# Nanobody variants against a DUF7907 domain-containing protein from Sordariales

Target sequence: MRLFLLLTATCDLALAGSSCVPTTSGSYGFRLVVNVTDPSRDLSPSINNLYLNLAHIGPAQNRAIAGPTPGPIFYQNGTSSMSGLSFTTLLTDGGTPPFPEGLTYAQERTDAKGSGIYVSAGSGAQAVKLTRLSNPYSYLTILSEVIGSSFIGCNSTIPYYGEERQFQVINWVTTTRNATGTHLVIPEGCVPLNLVPECAVLEALPPDAKSSHEWAQEVRCYEDVKGVSGWGTVGY

Starting nanobody, numbered sequentially rather than by an antibody scheme: QVQLVESGGGLVQAGGSLRLSCAASGFTVSDNLMYWYRQAPGKEREWVAAIWPDDDRTEYADSVKGRFTISRDNAKNTVYLQMNSLKPEDTAVYYCYVVLNVFYWGQGTQVTVSA

This is the structural model for those sequences.
């Protein structure tokens, strides 16, 4: 680890005339890693480089949180010809036997801290996809063709666990319009972030699985997200 | 258009029974994990029961296990909650719930259990 961090200094040569491109590969499975986009607003302790993980809130019902252990392995669901707005969802295999659980968001919540992100039984929200790689950057989006938005991390309780336990929850905010135009407002006590794909193996399903990998898409993902420096600053 | 419409709530004495119904439209009940939630006055919504699509497996919150039974009638596209041995602490608005692409809640039906 320390020796690898010293080796990141060698990426300085890439910045001189080309991008310092992190190592990527193709994979059908990936974990989502928090990449804080405004370090001045980061939580304490930092959530940068934590995984999107799950807090159980009922049968096949999970609240997305930031956590230090590897999170669930997702796959992007749909064909390449169906990677348009309405056909792409993000799924993981939950439970035994495996059952499809989709990434989605609360629509009716008027929380001061945006909409909660959930991973729950079902097909997941439409138009959830990784951006196409333009070197070197890829990250998760919801409705990117329709609305400006951001994922955010916030300190919060989750009612299922009572009022005493604090979590670093993952929420989603969208633009609002006022007299000065269209704005993306990050709530007080929250930090804007991207969810970036770290490559993972999408394991074969057992015969009794209720989920399916038939329409899982191969994506570009990062082999070591923690080893990336200079996110999106070179080559774009 | 996805809709969930609950019915069957009312006032009942402790120890009594009620059967709640959730008529669903816009999706197929037998293909989806279906839930009942409840919300007591001044409290957050809490999960009560769930029924799985494939093998009719059911799960219950500890507070209702043994007293409540979730079931479905696929021909009517309807989910039921049979509530027996009701207690005053079961007093709440009861909601039918499903997750598809997003969350869908019914309007709720009031259950009031008097001592």
């Amino acid at each position: 680890m320390r020796l690898f961090l010293l080796l990141t200094a060698t990426c300085d040569l890439a910045l001189a005339g080309s991008s310092c491109v992190p190592t990527t590969s193709g994979s059908y499975g990936f974990r989502l890693v928090v990449n804080v986009t405004d370090p001045s607003r980061d939580l304490s302790p930092s959530i940068n480089n934590l995984y999107l993980n799950l807090a159980h809130i009922g049968p096949a019902q999970n609240r997305a949180i930031a956590g230090p252990t590897p999170g669930p392995i997702f796959y992007q669901n749909g064909t390449s010809s169906m990677s348009g707005l309405s056909f792409t969802t993000l799924l993981t295999d939950g439970g035994t036997p495996p059952f499809p659980e989709g990434l989605t968001y609360a629509q009716e919540r008027t929380d001061a801290k945006g909409s909660g992100i959930y991973v729950s039984a079902g097909s997941g929200a439409q138009a959830v996809k990784l951006t196409r790689l333009s070197n070197p950057y890829s990250y998760l989006t919801i409705l990117s063709e329709v609305i400006g938005s951001s994922f955010i991390g916030c300190n919060s309780t989750i009612p299922y666990y009572g009022e005493e336990r604090q979590f670093q929850v993952i929420n989603w905010v969208t633009t609002t319009r006022n007299a000065t135009g269209t704005h993306l407002v990050i709530p007080e006590g929250c930090v804007p972030l991207n969810l970036v794909p770290e490559c993972a193996v999408l394991e074969a399903l057992p015969p009794d699985a209720k989920s399916s990998h038939e329409w899982a898409q191969e994506v570009r993902c990062y082999e070591d997200v923690k080893g990336v420096s200079g996110w999106g600053t070179v080559g774009y | 258009q996805v809709q969930l419409v609950e019915s069957g709530g009312g006032l009942v004495q402790a120890g009594g029974s009620l059967r709640l119904s959730c008529a669903a439209s816009g999706f197929t009940v037998s293909d989806n994990l279906m839930y009942w939630y409840r919300q007591a006055p001044g409290k957050e919504r809490e999960w009560v029961a769930a029924i799985w699509p494939d093998d009719d497996r059911t799960e219950y919150a500890d507070s209702v296990k043994g007293r409540f039974t979730i079931s479905r009638d696929n021909a009517k596209n309807t989910v039921y909650l049979q509530m027996n041995s009701l207690k005053p602490e079961d007093t709440a608005v009861y909601y039918c719930y499903v997750v598809l692409n997003v969350f869908y809640w019914g309007q709720g039906t009031q259950v009031t259990v008097s001592a």

All structures and outcomes here are computed by a predictive model, and none is measured in an assay.

## Across the CDR loops

The first variant makes the replacement V99→W in the binder's CDR3, where the valine packs against S120 on a target strand. With V99→W present, the binder's hold on the target is predicted to loosen greatly. The model finds no reliable placement for the binder. The likely reason is size, since an indole ring needs far more room than a valine. The starting design remains the running best.

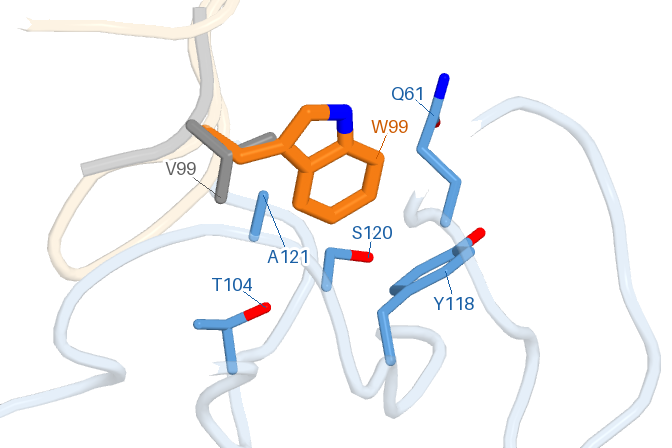
Binder V99→W near target Q61, T104, Y118, S120 and A121, with the old side chain in gray, the new one in orange and target residues in blue. Only one of the repeated predictions is pictured each time, with dashes for its possible hydrogen bonds; only those that persist from model to model count as bonds in the text.

Next is P53→G in CDR2, where the proline rests against target F99. Our model suggests that P53→G severely hinders recognition of the target. No dependable complex emerges, and the proline stays. Glycine offers no side chain to the aromatic ring and frees a backbone that proline restrains, so both packing and loop shape may suffer.

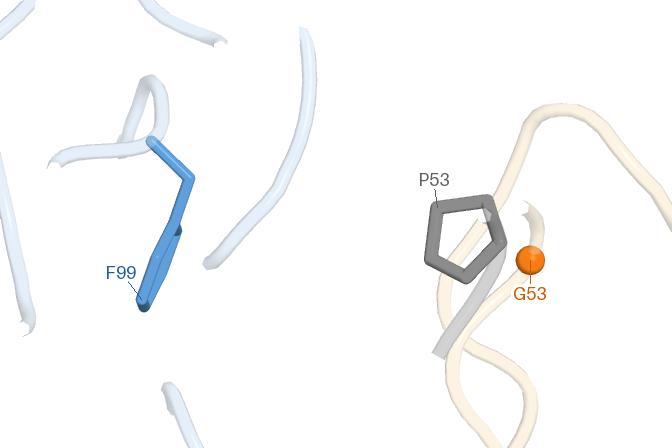
Binder P53→G beside target F99.

The following variant combines L33→F in CDR1 with V99→T in CDR3. The leucine touches target A121, and the valine touches target S120. The predicted affinity shows a large improvement over the starting design, and this pair becomes the running best.

Binder F33 keeps the A121 contact and also reaches target A60 and F99, while binder W52 shifts from target F99 to P59. Binder T99 still packs on S120 and now hydrogen-bonds to target Q61 and the backbone of A121. The ring plausibly covers more nonpolar surface, and threonine supplies a hydroxyl in roughly the space of a valine. Because the replacements arrive together, neither can take the credit alone.

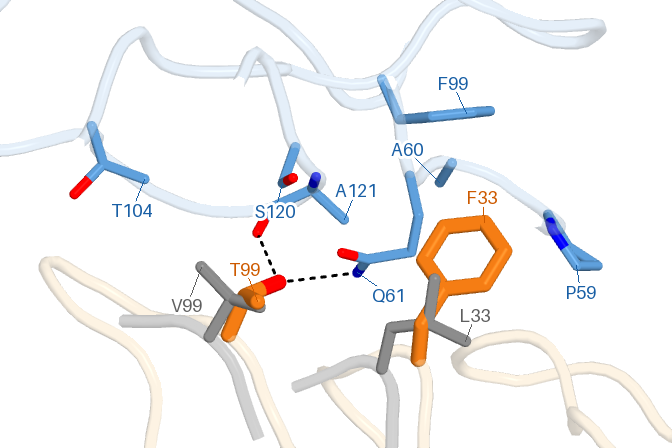
Binder L33→F and V99→T among target P59, A60, Q61, F99, T104, S120 and A121.

Y35→K replaces a CDR1 tyrosine that lies against target P59 and Q61 and hydrogen-bonds to the P59 backbone and to Q61. Put simply, Y35→K is expected to make this binder stick much less tightly. The model cannot settle on a bound arrangement. A flexible, charged lysine probably reproduces neither the flat ring nor its precisely placed hydroxyl. Y35 is retained.

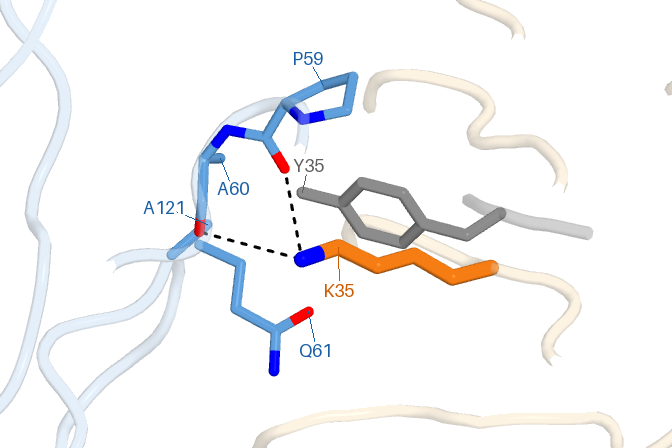
Binder Y35→K near target P59, A60, Q61 and A121.

## CDR3 and the neighboring target loops

L100→V changes a binder residue whose backbone hydrogen-bonds to the backbone of target S123 and G124. The sequence containing L100→V is predicted to bind more loosely than the running best. V100 remains bonded to S123 but loses G124. Valine branches close to the main chain and may shift how this segment lines up with the target loop, although the contacts do not establish that. Leucine stays.

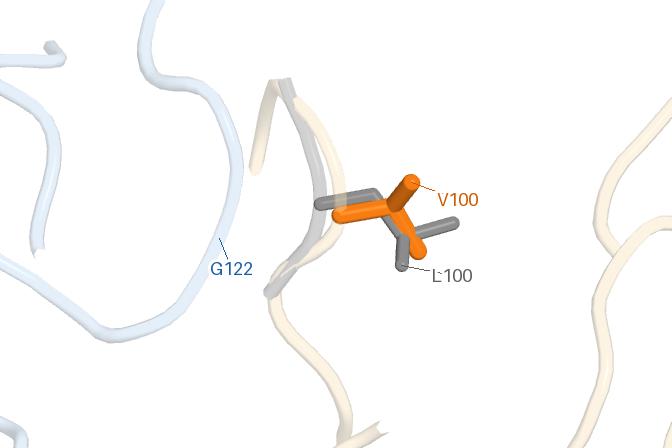
Binder L100→V beside target G122.

V102→H replaces a CDR3 valine that packs against Q107 in a target loop. Provided V102→H is present, the binder's hold is predicted to tighten, and this variant becomes the running best. The histidine only grazes target T104 and Q107. Hydrogen bonds also disappear between binder Y97 and target Q61, and between the binder N101 backbone and target T104. A polar ring may suit these polar neighbors better than valine does, but the contacts do not explain the gain.

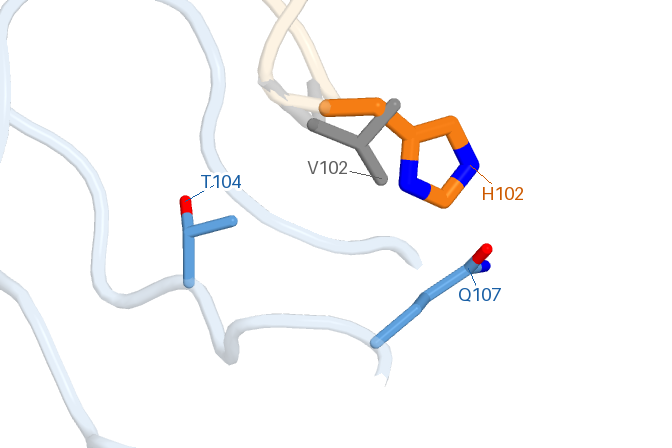
Binder V102→H near target T104 and Q107.

F103→P alters the next binder residue, whose ring sits against target T104, A106 and Y118. Our model suggests that F103→P greatly weakens recognition of the target. Proline makes only glancing contact with target T104 and Y105, and binder P53 parts from target F99. Proline probably lacks the reach to cover Y118, and its constrained backbone may distort CDR3. The replacement is dropped.

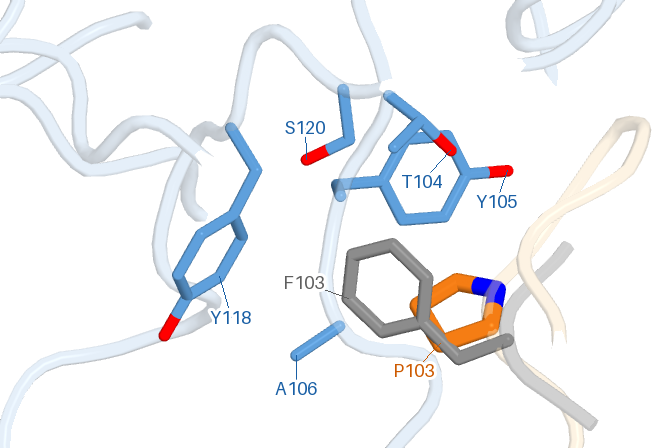
Binder F103→P near target T104, Y105, A106, Y118 and S120.

## Aromatic side chains of the binder

W52→Y exchanges the CDR2 tryptophan, which packs on target P59, for a smaller aromatic residue. The computed affinity shows no real departure from the running best. Y52 also packs on P59, and binder H102 picks up a hydrogen bond to target Q107. Either ring seems to give the proline an adequate surface. The running best keeps W52.

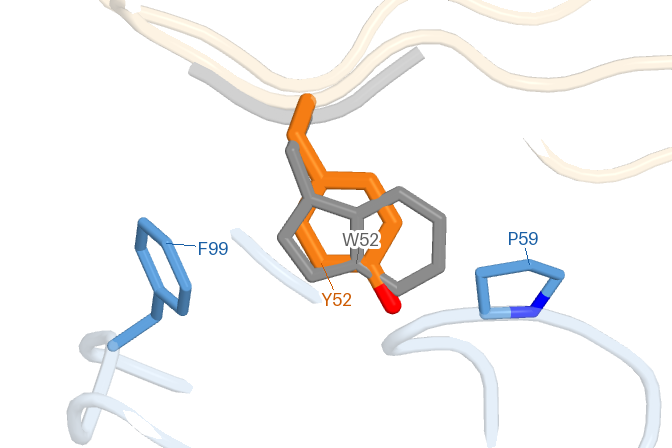
Binder W52→Y near target P59 and F99.

The next variant pairs F33→L with F103→L. Binder F33 touches target A60, F99 and A121, while binder F103 touches target T104, A106 and Y118. Put simply, the pair is expected to leave this binder sticking about as tightly as before.

L33 retains only A121, and L103 only Y118. Elsewhere, binder W52 moves from target P59 back to F99, binder D54 forms a salt bridge with target K210, and binder Y97 regains its hydrogen bond to target Q61. Binder R57 loses its bond to the backbone of target T96. The new contacts may offset the lost ones, so neither phenylalanine looks indispensable, though their separate effects are unknown. The running best keeps both.

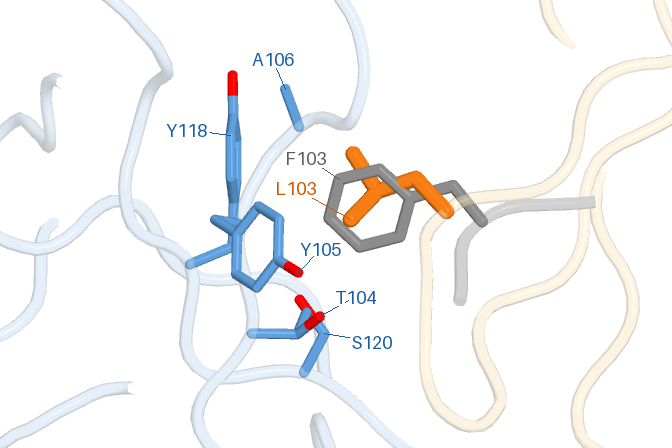
Binder F103→L, one of the paired replacements, near target T104, Y105, A106, Y118 and S120.

Y35→F removes just the hydroxyl from the binder tyrosine that packs on target Q61 and hydrogen-bonds to it and to the P59 backbone. The sequence containing Y35→F is predicted to bind far more loosely, and it is set aside. The ring packs on P59 and Q61, but its hydrogen bonds are gone. Binder T99 also loses its bond to Q61, and binder P53 leaves target F99, although the binder N101 backbone regains its bond to target T104. Together with the lysine result, this suggests that the site needs a hydroxyl held in place by a ring.

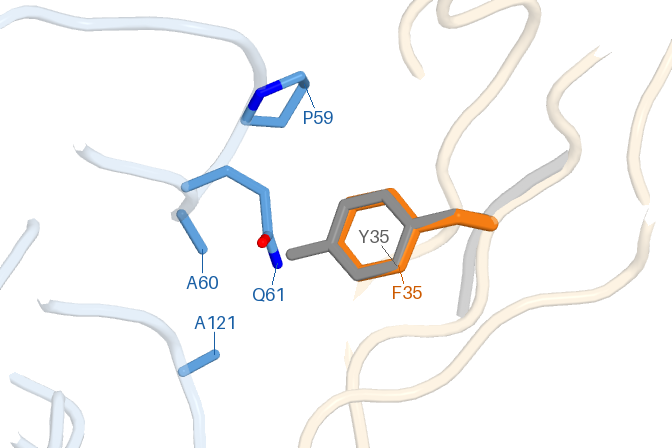
Binder Y35→F near target P59, A60, Q61 and A121.

## Polar contacts of CDR2 and CDR3

T99→N and L100→I come together in CDR3. Binder T99 packs on target S120 and hydrogen-bonds to Q61 and the A121 backbone, while L100 pairs with the backbone of target S123 and G124. With both replacements present, the hold on the target is predicted to loosen sharply, and neither is kept.

N99 retains only the bond to A121, whereas I100 preserves the backbone pairing. Binder Y97 and H102 gain hydrogen bonds to target Q61 and Q107, respectively, but binder P53 and R57 lose their contacts with target F99 and T96. The longer amide may fit poorly where a hydroxyl sat, though isoleucine could share the blame.

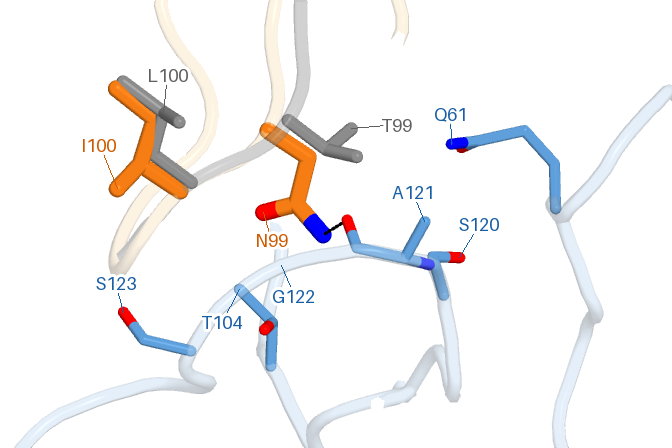
Binder T99→N and L100→I near target Q61, T104, S120, A121, G122 and S123.

R57→I replaces a CDR2 arginine that hydrogen-bonds to the backbone of target T96. Our model suggests that R57→I strongly hinders recognition, so arginine stays. Isoleucine makes no lasting contact with the target, and binder W52 leaves target P59, while binder H102 gains a bond to target Q107. A short nonpolar side chain cannot replace arginine's long reach to a backbone oxygen. However, the variant with leucines at 33 and 103 also loses that bond without an overall penalty, so a shift in CDR2 may contribute here.

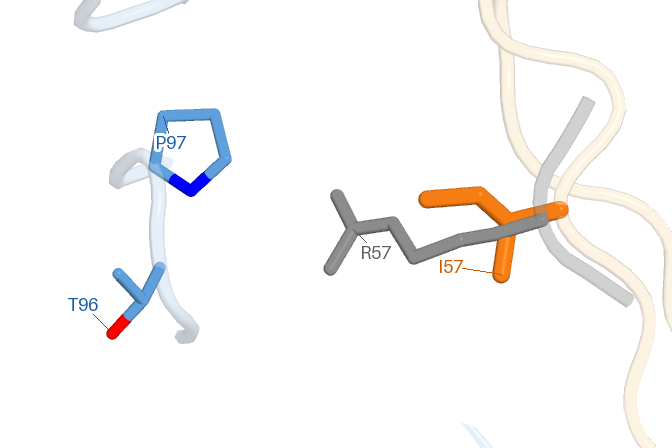
Binder R57→I near target T96 and P97.

N101→T changes a CDR3 residue that only brushes target T104, S123, G124 and A125. The predicted affinity shows a large decline from the running best. The T101 backbone hydrogen-bonds to target T104 and the A125 backbone, and binder Y97 bonds to target Q61, but binder L100 loses its backbone bond to target S123. Threonine may push the loop into a less favorable shape, yet these contacts hardly account for so large a drop. Asparagine is retained.

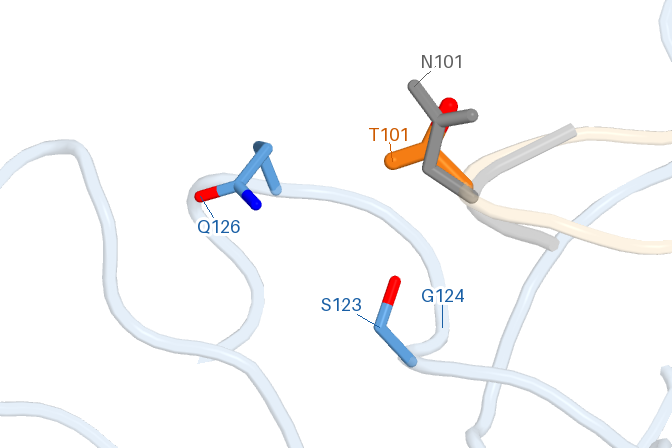
Binder N101→T near target S123, G124 and Q126.

T99→S removes a methyl group from the binder threonine that packs on target S120 and hydrogen-bonds to Q61 and the A121 backbone. Put simply, T99→S is expected to make this binder stick more tightly, and the variant becomes the running best. Serine preserves the hydrogen bonds while giving up the S120 packing, and binder Y97 now packs on target Q61 and hydrogen-bonds to it. The hydroxyl appears to be the useful part, and less bulk may let its neighbors settle around Q61. That reading also fits the poor prediction for tryptophan here.

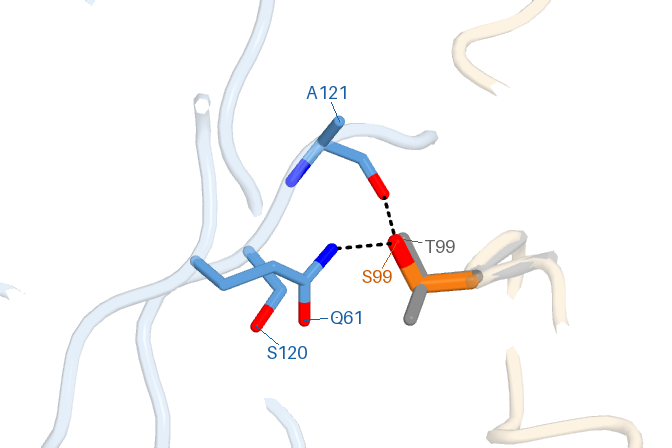
Binder T99→S near target Q61, S120 and A121.

## Around target P59, Q61 and A121

A50→V enlarges a CDR2 alanine that lies against target P59. The sequence containing A50→V is predicted to bind more loosely than the running best. Valine still touches the proline, but binder W52 and E59 no longer do, and binder P53 loses target F99. The added bulk probably holds the surrounding residues away from the target. Alanine stays.

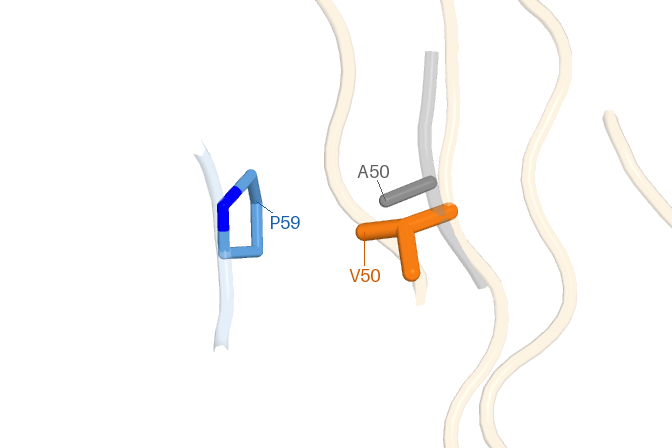
Binder A50→V beside target P59.

F33→Q and L100→Q are tried together. Binder F33 packs on target A60, F99 and A121, and the L100 backbone pairs with target S123 and G124. With both glutamines present, the binder's hold is predicted to loosen greatly, and the pair is dropped. No trustworthy bound structure results. A polar amide seems ill suited to the nonpolar patch facing position 33, but its effect cannot be separated from the change at 100.

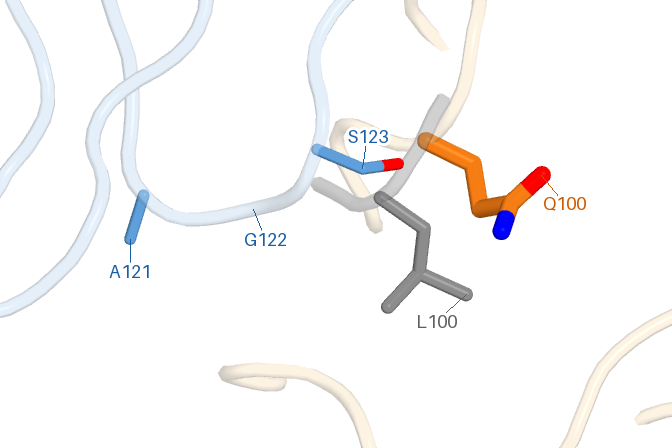
Binder L100→Q, one of the paired replacements, near target A121, G122 and S123.

Y97→L is combined with L100→I. Binder Y97 packs on target Q61 and hydrogen-bonds to it, while L100 makes its backbone bonds to target S123 and G124. Our model suggests that this pair severely hinders recognition, so the running best is unchanged.

L97 scarcely reaches Q61, and binder S99 loses its bond to that residue too. I100 keeps the backbone pairing. Binder N101 gains backbone bonds to target T104 and A125, and H102 touches target Y105, while binder P53 and F103 lose target F99 and A106, respectively. Disruption around Q61 is a plausible cause, but isoleucine at 100 is never tested alone and may also contribute.

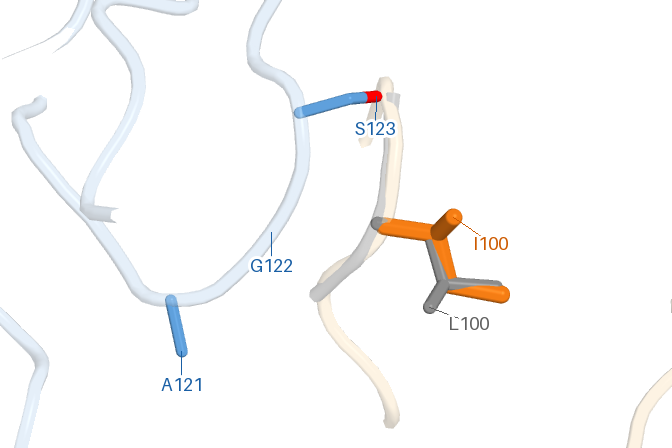
Binder L100→I, one of the paired replacements, near target A121, G122 and S123.

## The whole interface

The best design overall carries L33→F, V99→S and V102→H. It is predicted to bind far better than the starting design, and its interface is modelled with confidence.

Final sequence: QVQLVESGGGLVQAGGSLRLSCAASGFTVSDNFMYWYRQAPGKEREWVAAIWPDDDRTEYADSVKGRFTISRDNAKNTVYLQMNSLKPEDTAVYYCYVSLNHFYWGQGTQVTVSA

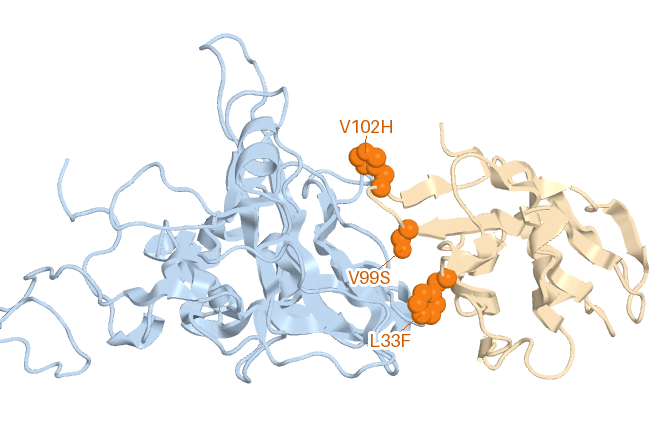
The final complex, with the target in pale blue, the binder in pale orange and the side chains that differ from the start as orange spheres.

The predictions favor a binder that surrounds target Q61 with hydroxyls, from tyrosine at 35, serine at 99 and, on less direct evidence, tyrosine at 97. Those at 35 and 99 also reach the target backbone at P59 and A121. Around target P59, they favor a small residue at binder position 50 and an aromatic at 52, either tryptophan or tyrosine. Framework W47 and CDR2 E59 also touch that proline, and framework E44 touches target P159, but these positions are untested.

Nonpolar packing comes from proline at 53 against target F99, and from large hydrophobic residues at 33 and 103 against target A121 and Y118. Phenylalanine serves at both, and leucines are tolerated as a pair. The predictions also favor arginine at 57, leucine at 100, asparagine at 101 and histidine at 102, for reasons the contacts explain only in part.

The changes they disfavor are loss of the hydroxyl-bearing ring at 35, added bulk at 50 or 99, glycine at 53, isoleucine at 57, proline at 103, and side chains that branch close to the backbone at 100 or 101.